The target was a STAS domain-containing protein from Pseudonocardiaceae.

Target sequence: MTLYTKVEMDDDEATVTLTGYAGQEAVLTLDQLISAVALLPVRRLVFDLERLTALPSAGIRSLLMAHQTAGPGLRIEITGARGAVAETIQLSGFSGVSAPPIALVA

Starting minibinder sequence: MSIEEAFEYVYEELKKKYGNERNPGLVLLLAAKAIRAFKKNGKIPEPDFEKVSLKELGEDFKEFLKDYIVEIDENGALRVRRKKR

Predicted structure:
């Protein structure tokens, strides 16, 4: 299984959809894409991870860097993350705009 | 030349010149700017981006995404296609 992703834009919202499994080559390309979308002058950037089965720590780092470099008017949200991906995101301290602090899942 | 082919060409050329720059997204941002110029003028511009800020590139990228979808395919390659209605 490999990574498939796309970036779409509608008004002031950009959506990055990640599907499948990110290998090392795809993670480098993903870092490029995430770094670019973090500079969009939009109000909302959504990472839809509903169909993402695995994301290496390098991919999580890319998301965290996007959150740190985003301007104050940009809301970054992560939706649909499951299993190990969701757990890793929560443990990384990624609180997304309006997301609560990381809560350990019992 | 299709938009998909133009993007692939431009991305690879810009990667040769800017691939080691600090922001990993720079090549994609520059490629999107070049494709917008190609669409407008019918000619891919010479890459000379010494004085383009990341803010300006982000604004250009927003305009680009109104018409195009950026994908990473199953092989890890960046692709661009025209947005469906």
């Amino acid at each position: 299984m490999t990574l498939y992703t796309k970036v779409e834009m509608d008004d002031d919202e950009a959506t990055v959809t990640l599907t499948g499994y990110a290998g090392q080559e795809a993670v480098l390309t993903l870092d490029q894409l995430i770094s670019a979308v973090a500079l969009l002058p939009v109000r909302r950037l959504v990472f839809d991870l509903e169909r993402l089965t695995a994301l290496p720590s390098a991919g999580i780092r890319s998301l965290l860097m996007a959150h740190q470099t985003a301007g104050p008017g940009l809301r970054i949200e992560i939706t649909g993350a499951r299993g190990a991906v969701a757990e890793t995101i929560q443990l990384s301290g990624f609180s997304g705009v309006s997301a609560p602090p990381i809560a350990l899942v019992a | 030349m299709s938009i998909e082919e133009a993007f692939e060409y431009v991305y690879e050329e810009l990667k040769k010149k800017y691939g080691n720059e600090r922001n990993p997204g720079l090549v994609l941002l520059l490629a999107a700017k070049a494709i917008r110029a190609f669409k407008k003028n019918g000619k891919i511009p010479e890459p000379d981006f010494e004085k383009v800020s990341l803010k300006e590139l982000g604004e250009d990228f927003k305009e680009f995404l109104k018409d195009y979808i950026v994908e990473i395919d199953e092989n890890g390659a960046l692709r661009v296609r025209r947005k469906k209605r």

Every structure and every effect on binding reported here was computed rather than measured.

## Mutant 1: L65->A, I72->Y

Under L65->A and I72->Y, predicted binding was far worse than for the parent, the starting design. Binder L65, in helix 3, had packed against target V7, M9 and L40, while I72, in strand 1, had touched target T5, T29, L30 and L33. No reliable complex emerged, so a cavity left by alanine and crowding by tyrosine were both possible causes.

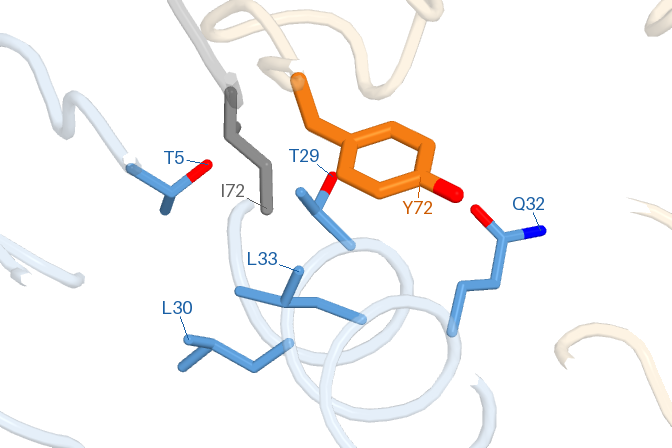
I72->Y beside target T5, T29, L30, Q32 and L33, with the old side chain gray, the new one orange and target residues blue. In every panel, a dashed line is a polar contact in that particular model; some don't hold up in repeat predictions, and the text doesn't count them.

## Mutant 2: E71->H

The E71->H interface was predicted to roughly equal the parent's. In binder strand 1, glutamate had hydrogen-bonded to target Y4 and lain against Y4 and K6, whereas histidine only grazed T5. These contacts appeared dispensable.

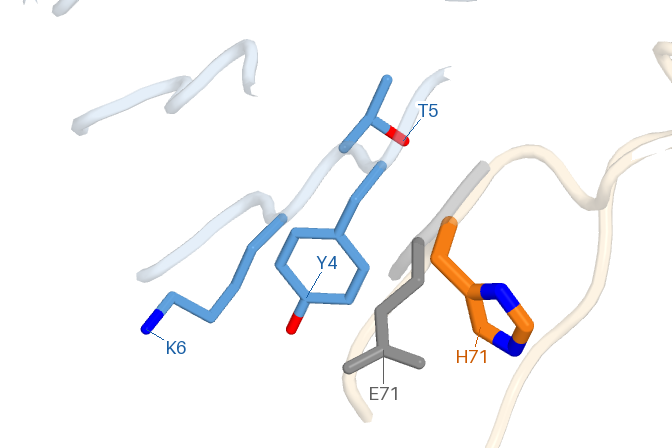
E71->H with target Y4, T5 and K6.

## Mutant 3: I72->V, E74->D

Given I72->V and E74->D, the binder was expected to bind much as before. The shorter valine lost target L30 and L33 but kept T29 and a backbone hydrogen bond to T5. In the following binder loop, aspartate preserved both the negative charge and the contact with target T2.

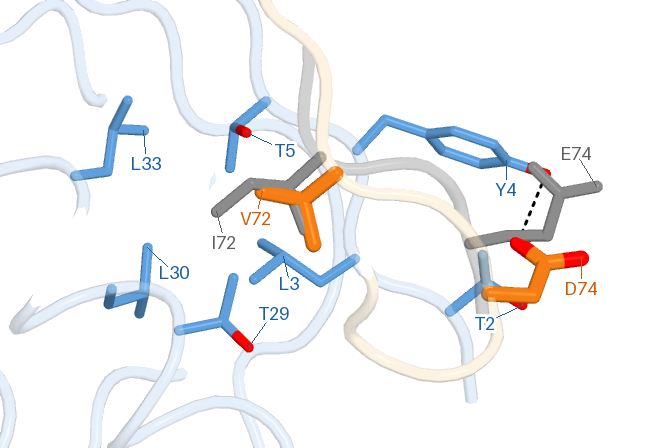
I72->V and E74->D near target T2, T5, T29, L30 and L33.

## Mutant 4: F61->L, D73->R

Carrying F61->L and D73->R, the binder was predicted to attach about as firmly as the parent. In helix 3, leucine retained phenylalanine's contacts with target A36 and L40, though not V37, suggesting that this nonpolar patch did not require a ring. Binder position 73 merely brushed target L3 with either charge.

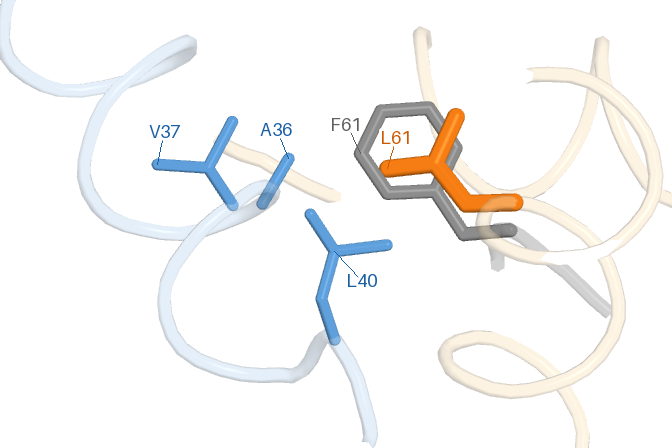
F61->L with target A36, V37 and L40.

## Mutant 5: L29->P, L54->I

Computed binding strength for L29->P with L54->I was lower than the parent's. Binder P29 still met target A36, but I54 largely withdrew from target L39. Proline may have strained helix 2, or isoleucine's branching may have spoiled the fit of helix 3; the two changes were not separated.

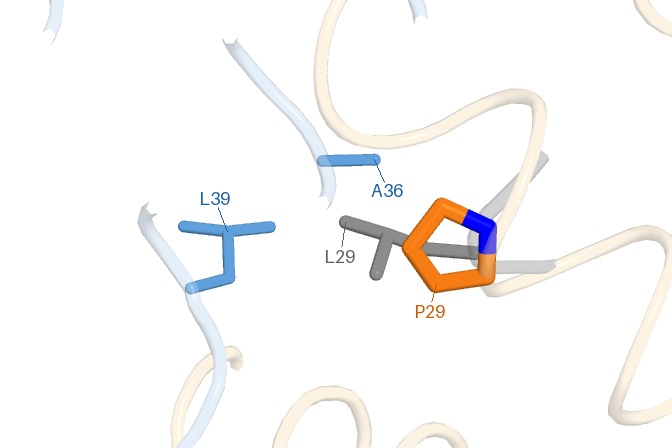
L29->P with target A36 and L39.

## Mutant 6: N23->S

Under N23->S, predicted binding was essentially unaffected. This binder loop residue had only skimmed target S35 and L39, and serine made no lasting contact, so there was probably little to lose.

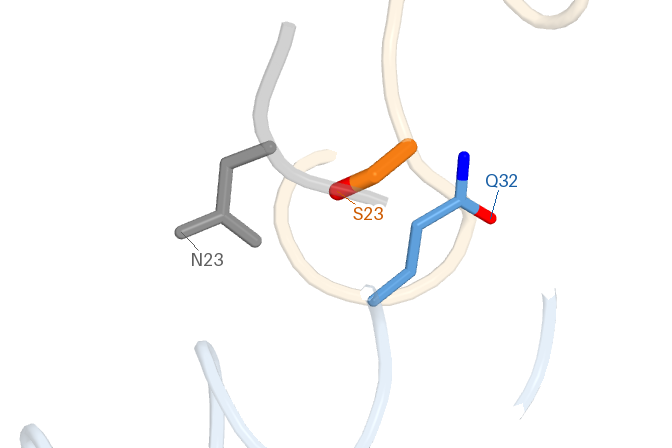
N23->S near target Q32, with the old binder overlaid on the new pose.

## Mutant 7: F61->R

The F61->R interface was predicted to be far worse than the parent's. Binder F61 had rested on target A36, V37 and L40, and the mutant gave no dependable pose. Burying a charge against these hydrophobic side chains was probably too costly.

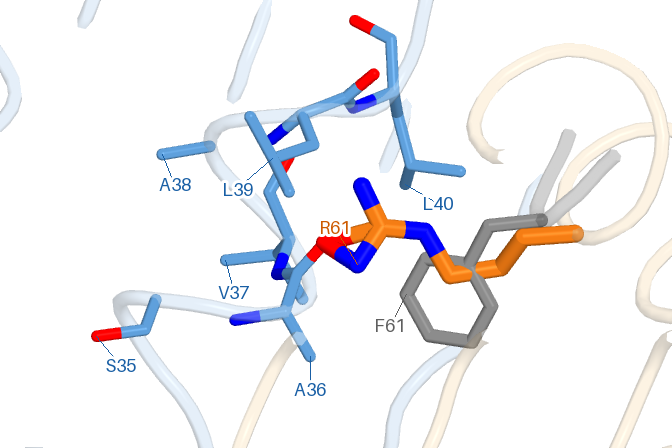
F61->R beside target residues S35 to L40.

## Mutant 8: K62->R

Given K62->R, the binder was expected to bind no differently. From helix 3, arginine kept lysine's packing against target M9 and P41 but lost the V42 contact, the salt bridge to D12 and the hydrogen bond to the P41 backbone. Those polar links thus seemed to add little.

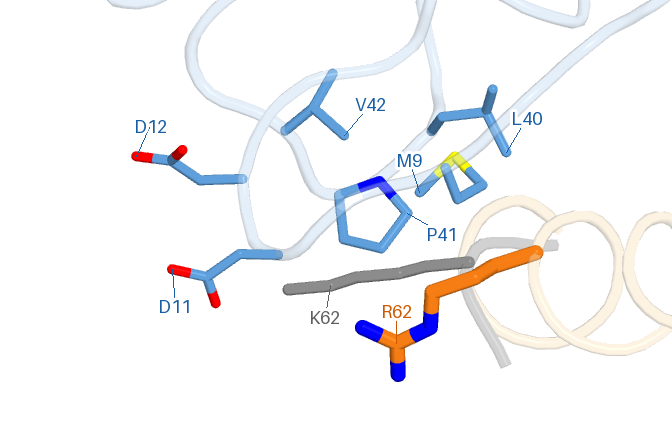
K62->R with target M9, D12, P41 and V42.

## Mutant 9: I69->T

Carrying I69->T, the binder was modelled as attaching about equally firmly. Isoleucine in strand 1 had lain against target K6 and E8, while threonine scarcely reached V7. Hydrophobic bulk beside these charged residues apparently mattered little.

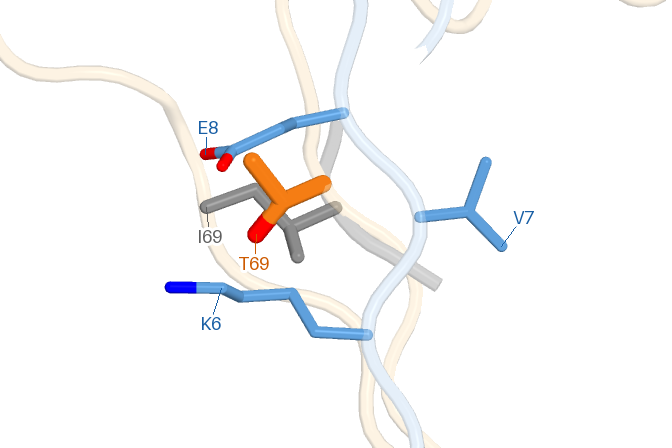
I69->T with target K6, V7 and E8.

## Mutant 10: N23->Y, L65->H

Predicted binding strength for N23->Y with L65->H fell far below the parent's, and no credible complex was obtained. Polar histidine plausibly suited target V7, M9 and L40 less well than leucine had, although a bulky tyrosine at the previously marginal binder position 23 could also have interfered.

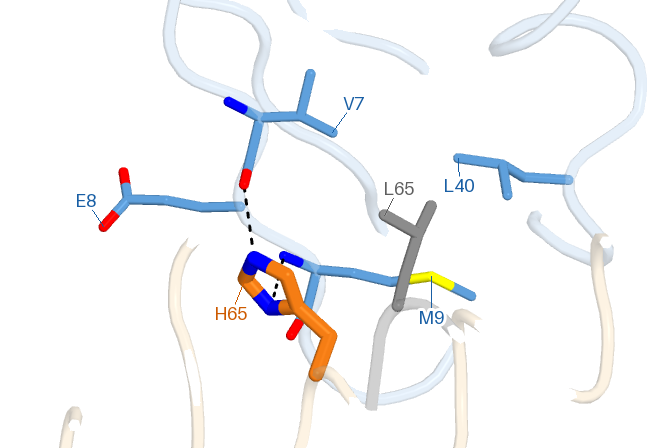
L65->H with target V7, E8, M9 and L40.

## Mutant 11: L65->Y, I69->L

Under L65->Y and I69->L, computed binding was much worse, with no trustworthy pose. Because binder position 69 had tolerated threonine, the likelier cause was tyrosine, perhaps too large for the space among target V7, M9 and L40.

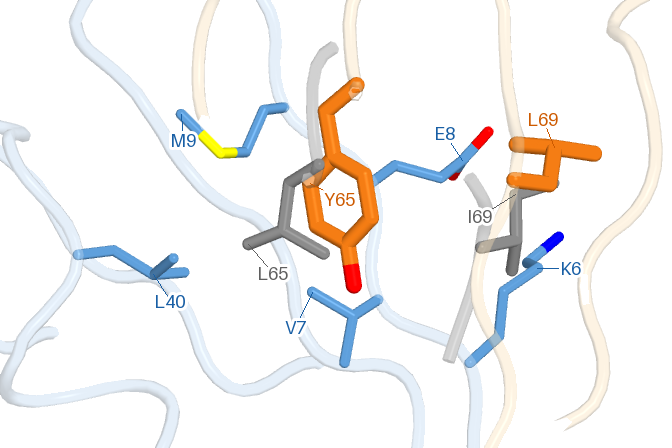
L65->Y and I69->L with target K6 to M9 and L40.

## Mutant 12: L65->A, E71->D

The interface with L65->A and E71->D was predicted to be far poorer than the parent's, and its geometry remained uncertain. Binder E71 had already proved replaceable, which pointed to lost leucine packing on target V7, M9 and L40. Every replacement of binder L65 had fared badly, though none was tested alone.

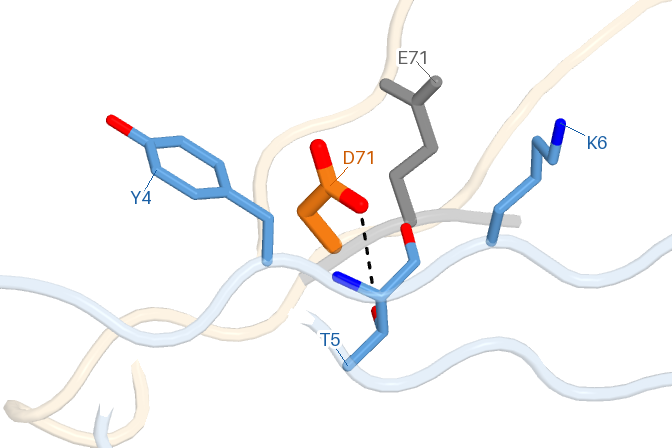
E71->D with target Y4, T5 and K6.

## Mutant 13: F61->I

Given F61->I, the binder was expected to bind far more weakly. Isoleucine kept target L40 but lost A36 and V37, and binder P24 and L28 also shed contacts. Since leucine had been tolerated, hydrophobicity alone seemed insufficient; branching close to the backbone may have fitted poorly in this helix.

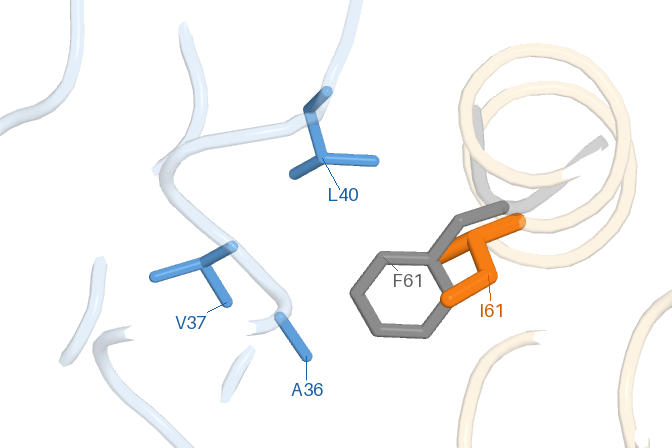
F61->I with target A36, V37 and L40.

## Mutant 14: P24->V, F61->L

Carrying P24->V and F61->L, the binder was predicted to attach more firmly, and this mutant became the parent. In helix 2, proline had touched target D31, Q32 and S35, whereas valine packed against T29. Binder L61 retained only target L40. Elsewhere, binder R22 gained contacts with target L28 and Q32, and binder K66 reached target M9, while binder L28 loosened its hold.

Replacing the rigid proline may have let this region settle differently. The neutral result for F61->L in mutant 4 hinted that valine was responsible, but neither change was isolated.

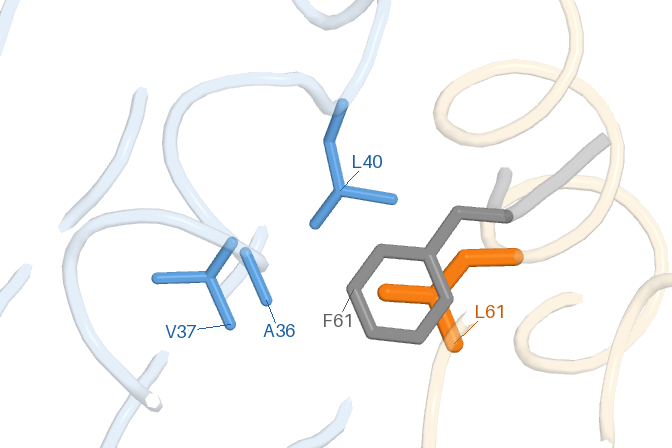
F61->L with target A36, V37 and L40.

## Mutant 15: E71->M

Computed binding strength for E71->M was about level with that of the new parent. Methionine lay against target K6 as glutamate had, again suggesting that binder position 71 did not need a negative charge.

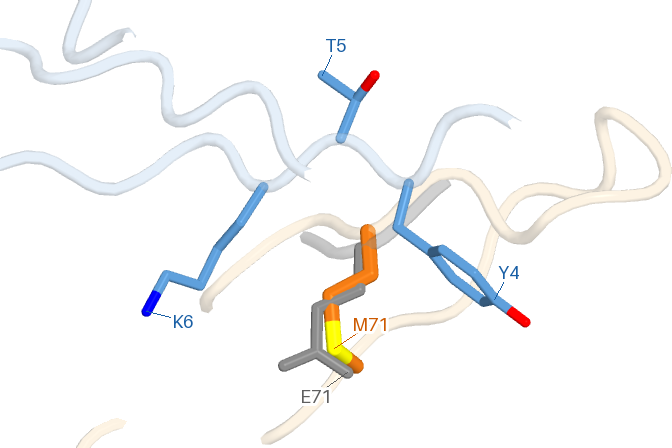
E71->M with target Y4, T5 and K6.

## Mutant 16: E21->T, L28->I

Under E21->T and L28->I, predicted binding was worse. At the end of binder helix 1, threonine gave up glutamate's faint contacts with target L28, T29 and Q32, while binder position 28 remained barely in reach of target L33. Neighboring binder R22 lost its contacts, but others formed nearby, so the contacts did not clearly explain the decline.

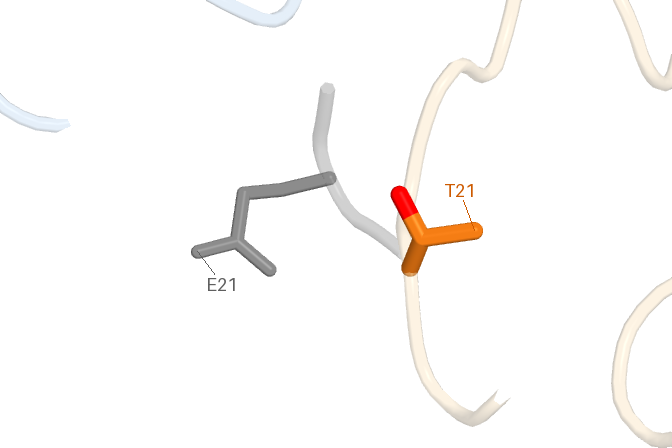
E21->T with the old binder overlaid on the new pose and no target residue near enough to draw.

## Mutant 17: R22->E, K66->R

The interface with R22->E and K66->R was predicted to be comparable to the parent's. Binder loop residue 22 lost its packing on target L28 but still hydrogen-bonded to Q32 through its backbone, a link that needs no particular charge. In helix 3, R66 touched target M9 as lysine had.

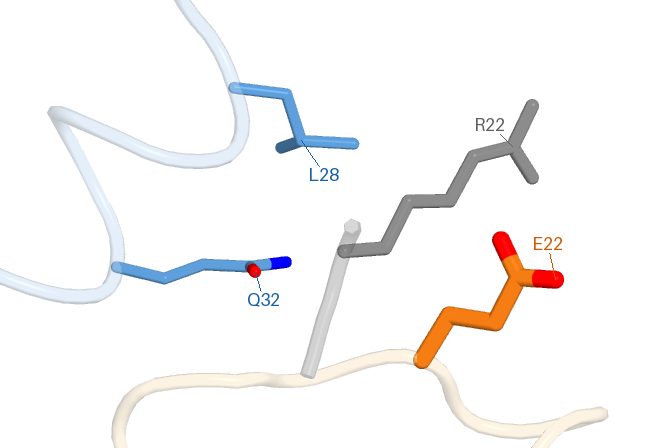
R22->E with target L28 and Q32.

## Mutant 18: E74->Q

Given E74->Q, the binder was expected to bind better, and the change was kept. In the parent, this loop glutamate had sat close to the similarly charged target E25. Glutamine hydrogen-bonded to E25 instead, preserved the backbone bonds to target L3 and T29, added another bond to the L3 backbone and packed against T2 and A26. Exchanging repulsion for hydrogen bonding probably explained the gain, consistent with the lack of benefit from the still acidic aspartate in mutant 3.

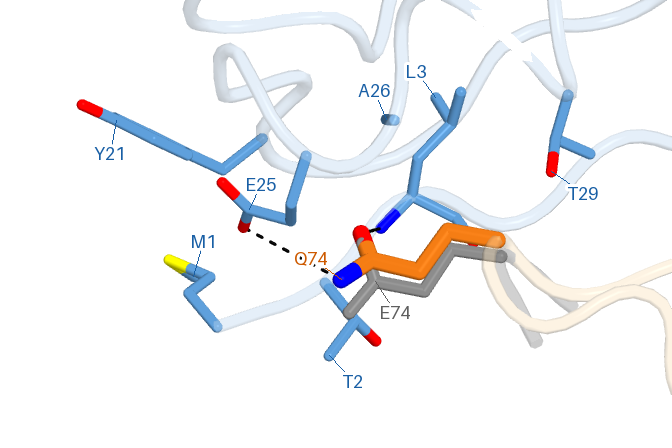
E74->Q with target T2, L3, E25, A26 and T29.

## What the predictions favored

Mutant 18, carrying P24->V, F61->L and E74->Q, was the best design overall, with a confidently modelled interface and better predicted binding than the starting design.

Final sequence: MSIEEAFEYVYEELKKKYGNERNVGLVLLLAAKAIRAFKKNGKIPEPDFEKVSLKELGEDLKEFLKDYIVEIDQNGALRVRRKKR

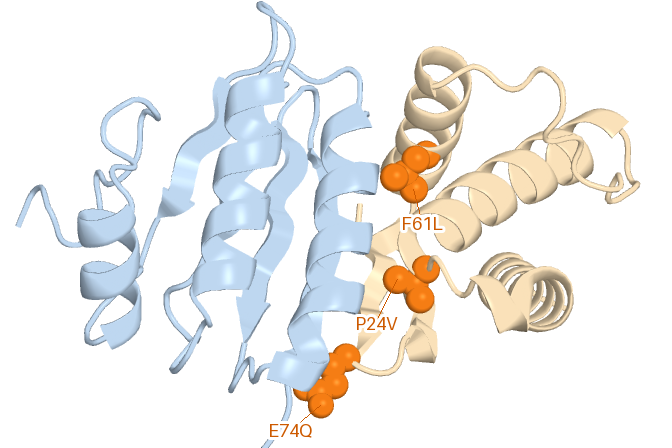
The whole final complex, with the target pale blue, the binder pale orange and side chains differing from the start shown as orange spheres.

The predictions favored a hydrophobic center in binder helix 3, with leucine at 65 against target V7, M9 and L40, and leucine or phenylalanine at 61 against L40. Alongside it, binder V70, I72 and Q74 paired through their backbones with target V7, T5 and L3. Position 72 accepted isoleucine or valine, and position 74 did best with a neutral amide beside target E25. Valine at 24, tested together with L61, suited the target helix around T29, Q32 and L33. Binder positions 22, 62, 66, 69, 71 and 73 tolerated the alternatives tried, apart from mutants that also replaced L65.

The predictions argued against arginine or isoleucine at binder position 61, an acid at 74 and, from paired changes only, any smaller, polar or aromatic substitute for L65. The combinations L29->P with L54->I and E21->T with L28->I were also disfavored.